# Side-chain substitutions in a nanobody against a DUF1918 domain

The target is a DUF1918 domain-containing protein from Kitasatospora.

Target sequence: MSTPPRFALGDRVRTRIHLTSADWHPEQPDIPAGSLGTIDHIHPSGTRYGVMLDASVDRLSASMDADEIEAAGEGR

Starting nanobody, numbered sequentially: QVQLQESGGGLVQPGGSLRLSCAASGRTRRRVDMGWFRQAPGKGREFVASISFSGRDTDYTDSVKGRFTISRDNAKNTMYLQMNNLKPEDTATYYCAREELYPDLPPGEIDYHWGQGTQVTVSS

Predicted structure:
């Protein structure tokens, strides 16, 4: 039984954490917290996502937990 | 490329325990989800368990909940499956899986990189 997804495919999100090159992609720069991206994968559990980051130079999606992202454009 | 090597399989009596390991090597991104699948002879490969890169988010197929525990040690680039209270129906080849989120896939699809498999046999 999966948890209903918090985000849908195509949703715009911001990262809540800093992604280091060492963990994210050794040939790309760090991705700072607050970076924008688009949900392009939802894990069957509904609690993990693939995020196509706007800053990615090779268009790879980052695997992120639901608590590592937030909806883009959330007010202060 | 990434190489996945499973170990820890074997022959065990019902009720017994085994711990599987999956060591990942190669220069590749490390922020990936990983999991275990299994395949009995003549059947398709079925999902067993998955774990997020952070280790905080896990998922299990219903038939193993409460008996199997997935974990990972990112410093060692190794994932584990602790299997307790094993039953004959758990007999299968167990495969380590690395989830791949390539941009060329249709939205919502996941590709997998597979290990070689390790045999688990549970018999009286």
């Amino acid at each position: 039984m999966s948890t209903p997804p918090r985000f849908a495919l195509g949703d715009r999100v911001r990262t809540r954490i800093h992604l280091t090159s060492a963990d994210w992609h050794p040939e790309q720069p760090d991705i700072p917290a607050g970076s924008l991206g688009t949900i392009d994968h939802i894990h069957p559990s509904g609690t993990r996502y693939g995020v196509m980051l706007d800053a990615s130079v090779d268009r790879l999606s980052a695997s992120m937990d639901a608590d590592e992202i937030e909806a883009a454009g959330e007010g202060r | 490329q990434v190489q996945l090597q499973e170990s820890g399989g074997g022959l065990v009596q019902p009720g017994g325990s085994l711990r599987l390991s999956c060591a990942a090597s190669g220069r590749t991104r490390r922020r990936v989800d990983m999991g275990w699948f299994r395949q009995a002879p003549g059947k398709g490969r079925e999902f067993v368990a998955s774990i997020s890169f952070s280790g905080r988010d896990t998922d299990y197929t219903d038939s193993v909940k409460g008996r199997f525990t997935i974990s990972r040690d990112n410093a060692k680039n190794t994932m584990y499956l602790q299997m307790n209270n094993l039953k004959p129906e758990d007999t299968a080849t167990y495969y380590c899986a690395r989830e791949e989120l390539y941009p060329d896939l249709p939205p919502g699809e996941i590709d997998y990189h597979w290990g070689q498999g390790t045999q688990v046999t549970v018999s009286s």

All structures and binding outcomes described here are computed predictions, not measurements.

1. The first trial changes the nanobody's R to Y at positions 31 and 56. Predicted binding falls far below that of the starting design, which remains the incumbent. In CDR1, R31 lies against target L19, W24 and S63 and pairs with E68, while R56 in CDR2 pairs with target D65, D67 and E68. The variant has no reliable pose, plausibly because tyrosine offers this acidic patch no positive charge.

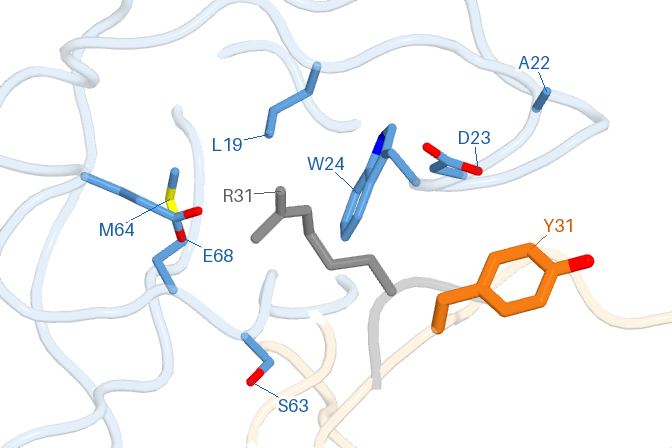
R to Y at position 31 near target W24 and E68, overlaid on the earlier pose, with the old side chain gray, the new orange and target residues blue. In every panel, a dashed line is a polar contact in that particular model; a bond that most other predictions lack is treated as absent in the text.

2. With S to Y at position 52 and L to T at position 101, predicted affinity decreases. S52 in CDR2 rests on target R48 and hydrogen-bonds to D65, and L101 in CDR3 lies against target H41 and S61. The variant cannot be placed with confidence. Tyrosine may crowd the first site, or threonine underfill the second.

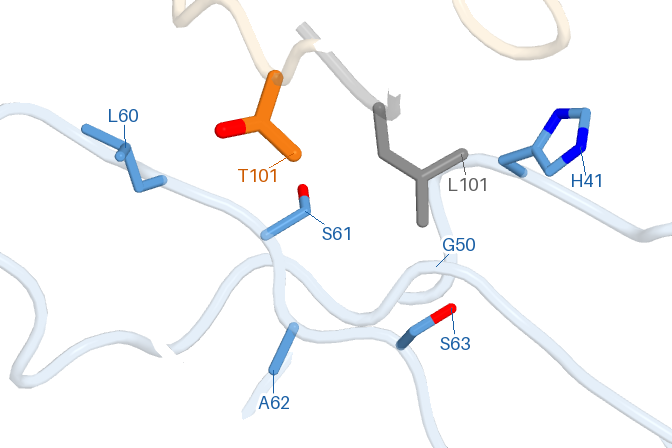
L to T at position 101, near target H41 and S61.

3. For S to N at position 50 with Y to P at position 102, the model suggests enhanced recognition. N50 in CDR2 keeps serine's hydrogen bond to target R48 and adds one to H43, perhaps through the amide's longer reach. Either residue at CDR3 position 102 only grazes target L60. The contacts point to N50 without isolating it, and both substitutions enter the incumbent.

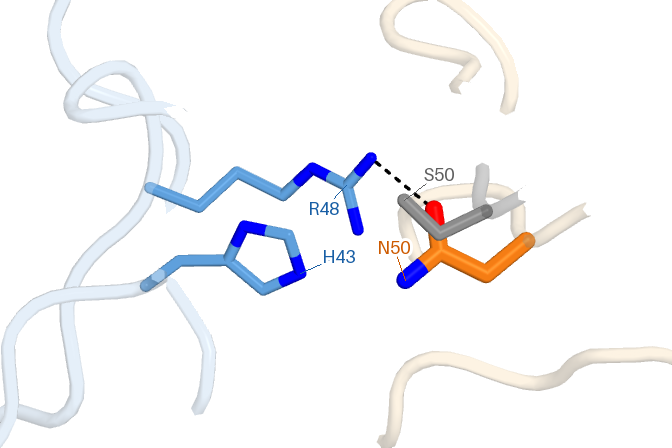
S to N at position 50, near target H43 and R48.

4. Combining D to T at position 33 with F to P at position 53 puts predicted binding far above the incumbent's. T33 in CDR1 gives up aspartate's salt bridge to target R48 and hydrogen bond to S63. F53 lay on target D23, whereas P53 settles against R48, S63 and M64, and the backbone of neighboring binder S54 now bonds to target D65. A closer CDR2 fit may outweigh the lost charge pair. Both substitutions are carried forward.

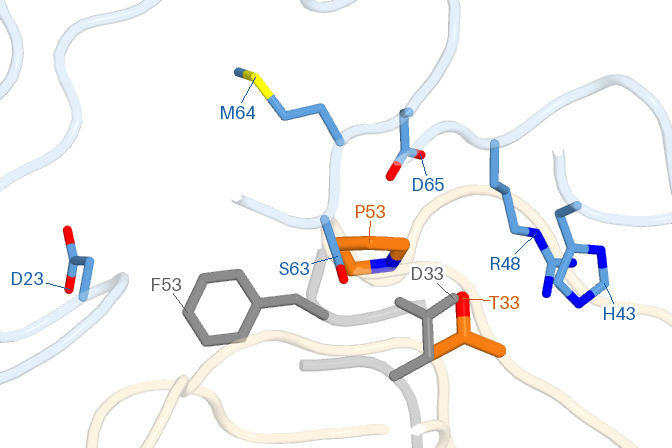
F to P at position 53 and D to T at position 33, near target D23, R48, S63 and M64.

5. With R to Y at position 29 and D to N at position 57, affinity is expected to decrease. R29 in CDR1 rests on target L60 and bonds to the S61 backbone, whereas Y29 lies on P26 instead. N57 in CDR2 loses the salt bridge to target R48 but touches T47 and hydrogen-bonds to D65. Either rearrangement could be responsible.

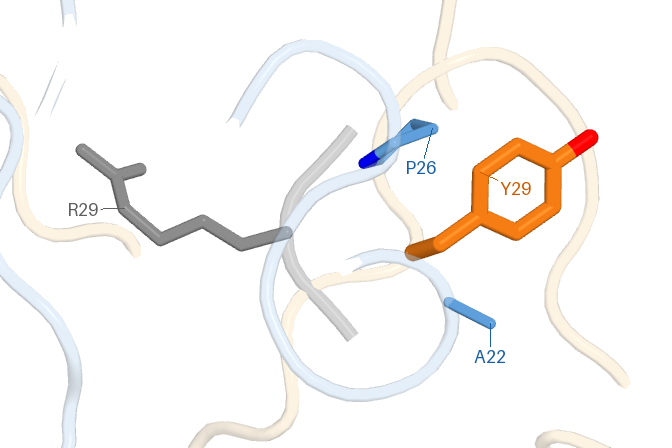
R to Y at position 29 near target A22 and P26, with the old binder overlaid on the new pose.

6. For R to P at position 30 with S to Y at position 52, the model suggests greatly hindered recognition. R30 in CDR1 bonds to the backbones of target A22 and W24. Proline lacks a backbone NH and could disrupt this pairing, while Y52 again removes the small hydroxyl side chain beside target D65. No dependable pose emerges to separate these explanations.

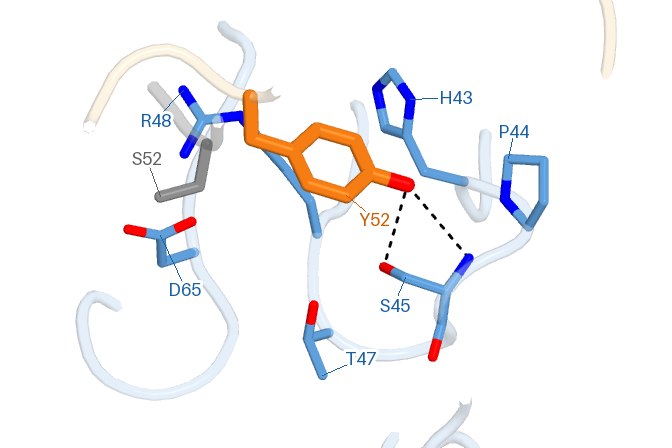
S to Y at position 52, near target R48 and D65.

7. Changing R to F at position 29 and D to S at position 57 puts predicted binding far below the incumbent's. Phenylalanine cannot make arginine's side-chain hydrogen bond to the target S61 backbone, and serine cannot form a salt bridge with target R48. The variant's placement is uncertain, so these losses are inferred from chemistry.

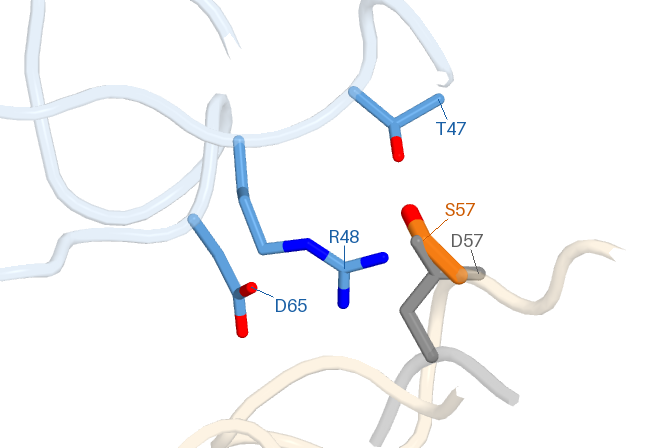
D to S at position 57, near target T47, R48 and D65.

8. With R to D at position 29 and R to M at position 31, predicted affinity drops sharply. The arginines engage the target's S61 backbone and E68 respectively, and the variant has no trustworthy pose. Methionine keeps length without charge, and aspartate reverses charge, both probably ill suited to an acidic surface.

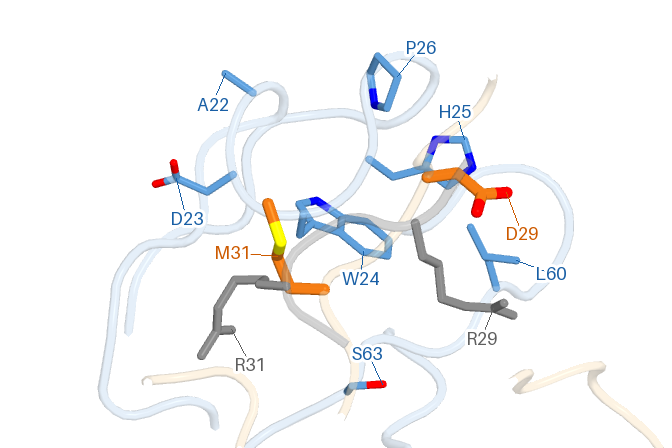
R to M at position 31 and R to D at position 29 near target D23, W24 and L60, overlaid on the earlier pose.

9. For R to L at position 30, T to K at position 33 and E to A at position 99, the model suggests much poorer recognition. R30 lies on target W24, T33 brushes H43 and R48, and E99 in CDR3 brushes H43. No pose is convincing. Lysine might be repelled by target R48, but any of the substitutions could contribute.

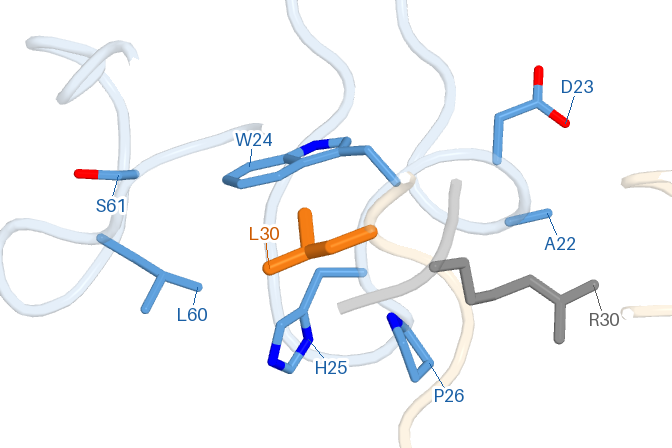
R to L at position 30 near target A22 and W24, overlaid on the earlier pose.

10. Changing R to K at position 27 and R to H at position 56 places predicted binding below the incumbent's. K27 in CDR1 preserves the salt bridge to target E27. H56, shorter and mostly neutral, loses those to target D67 and E68 and finds no lasting partner, making it the likelier cause.

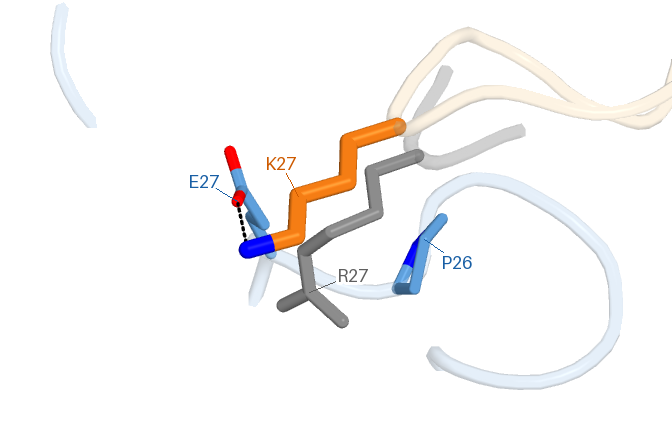
R to K at position 27, near target P26 and E27.

11. With R to K at position 30, D to Q at position 57 and L to A at position 105, predicted affinity increases. K30 keeps the backbone pairing and packing with target W24 but drops the bond to A22. Q57 rests on target T47 without the R48 salt bridge, and A105 in CDR3 leaves target H41. Elsewhere, binder R31, T33 and E99 gain contacts with target S63, R48 and H41 respectively, which may compensate. All three substitutions join the incumbent, and the result suggests that position 57 needs no negative charge.

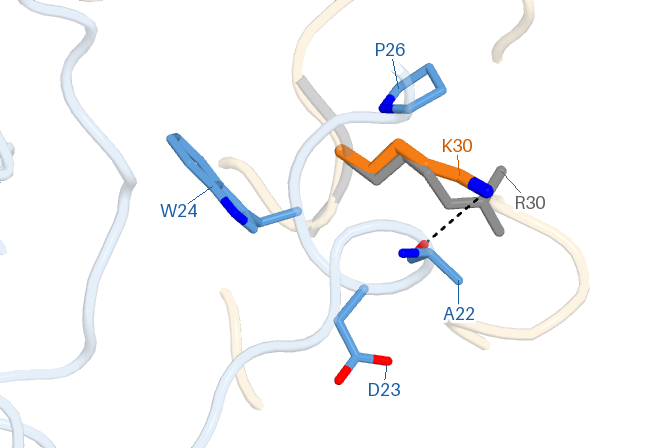
R to K at position 30, near target A22 and W24.

12. For L to G at position 101, P to L at position 103 and G to Q at position 108, all in CDR3, the model suggests severely hindered recognition. L101 packs against target H41, G50 and S63, P103 lies on L60, and G108 skims L9, D40 and H41. The variant's pose is unresolved. Removing leucine's bulk or reshaping the loop could explain this.

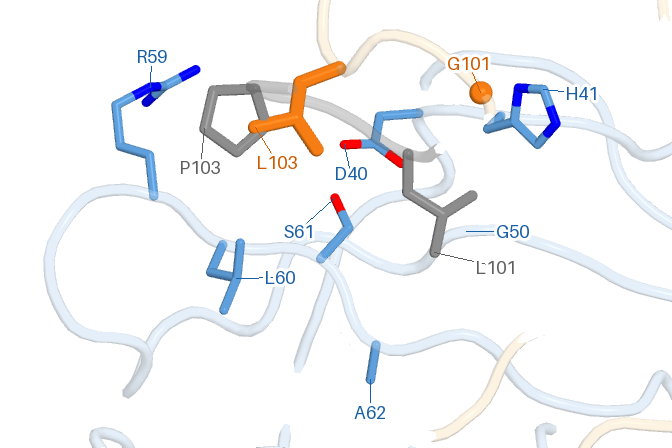
P to L at position 103 and L to G at position 101, near target H41, G50 and L60.

13. Changing P to T at position 102 and Y to H at position 112 places predicted binding far below the incumbent's. T102 loses proline's contact with target D40, and neither residue at 112 holds a target contact. In CDR1, K30 also slips from target W24 to D23. Proline may help shape CDR3, though the local contacts hardly explain so large a drop.

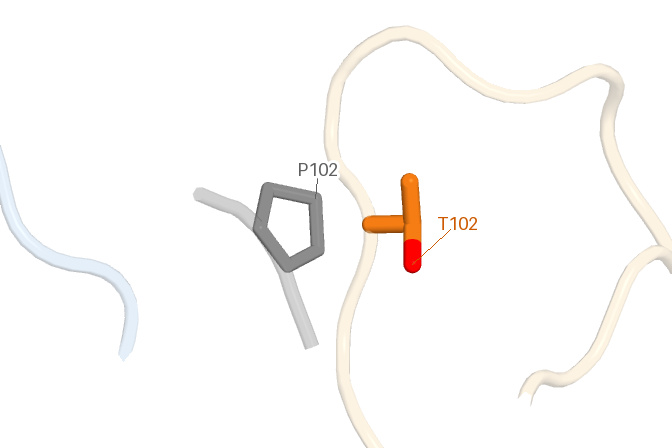
P to T at position 102, with the old binder overlaid on the new pose and no target residue close enough to draw.

14. With E to Y at position 99 and P to V at position 107, predicted affinity decreases greatly. Y99 retains the hydrogen bond to target H41 and spreads onto H43 and P44, while V107 in CDR3 reaches target L9 and I42. Binder T33, Q57 and P102, however, lose their packing on target R48, T47 and D40 respectively. The new contacts may come at the expense of the overall fit.

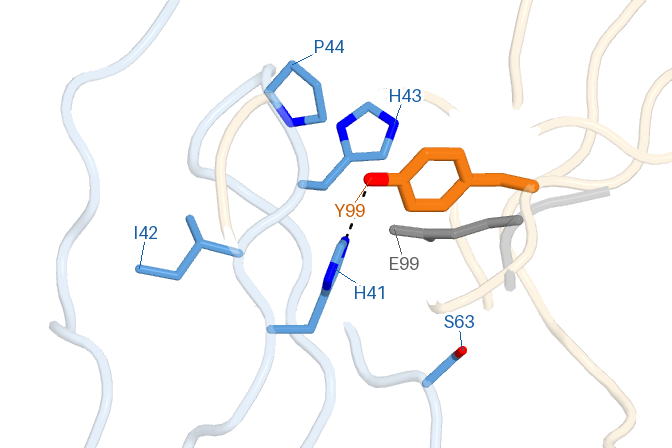
E to Y at position 99, near target H41, H43 and P44.

15. For P to L at position 107 with G to S at position 108, the model suggests far weaker recognition. The original residues touch the target only lightly around D40. L107 merely skims target H41 and P44, and S108 has no persistent contact. Binder E99 switches from target H41 to H43, and P102 leaves target D40, suggesting that proline and glycine help position the loop.

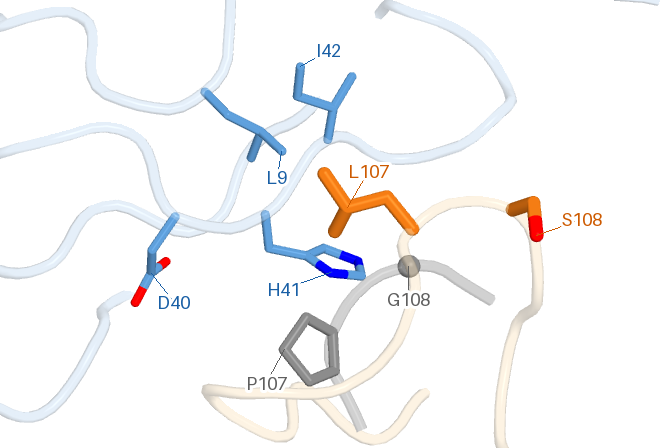
P to L at position 107 and G to S at position 108 near target D40 and H41, with the old binder overlaid on the new pose.

16. Changing V to F at position 32, E to S at position 99 and L to Y at position 101 puts predicted binding far below the incumbent's. V32 in CDR1 rests on target S63, while E99 and L101 engage target H41. No credible pose is found. The rings may be too bulky, or serine too short to reach H41.

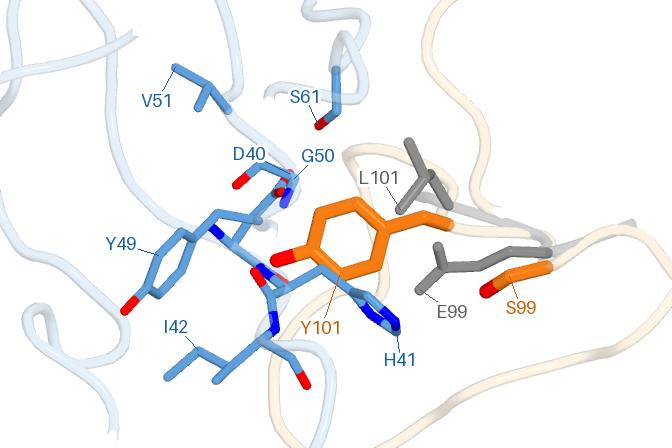
L to Y at position 101 and E to S at position 99 near target H41 and G50, overlaid on the earlier pose.

The best design comes from trial 11 and carries K30, T33, N50, P53, Q57, P102 and A105. It has a confidently modelled interface and is predicted to bind far better than the start.

Final sequence: QVQLQESGGGLVQPGGSLRLSCAASGRTRKRVTMGWFRQAPGKGREFVANISPSGRQTDYTDSVKGRFTISRDNAKNTMYLQMNNLKPEDTATYYCAREELPPDAPPGEIDYHWGQGTQVTVSS

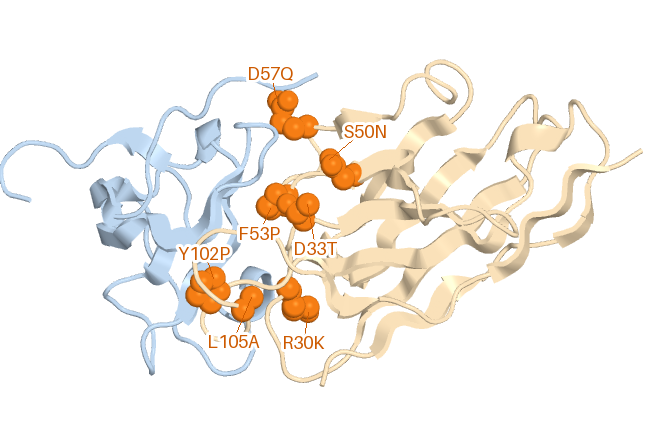
The final complex, with the target pale blue, the binder pale orange and side chains that differ from the start as orange spheres.

Because substitutions were tested in groups, preferences at single positions remain inferences. The predictions favor positive charge facing the target's acids: binder R31 at E68, R56 at D67 and E68, and arginine or perhaps lysine at position 27 against E27. They also favor binder R29 reaching the target's S61 backbone, and a long basic residue at position 30 beside target W24.

Around target R48 and D65, they favor the binder's compact T33, N50, S52, P53 and S54, with Q57 on target T47 and binder D59 supplying a salt bridge to R48. In CDR3, they favor E99 and L101 at target H41, with prolines at 102, 103 and 107 and glycine at 108, which probably shape the loop.

The predictions disfavor removing the positive charge at binder positions 29, 30, 31 or 56, placing aromatic rings at 32, 52, 99 or 101, shrinking E99 or L101, and replacing those CDR3 prolines or that glycine.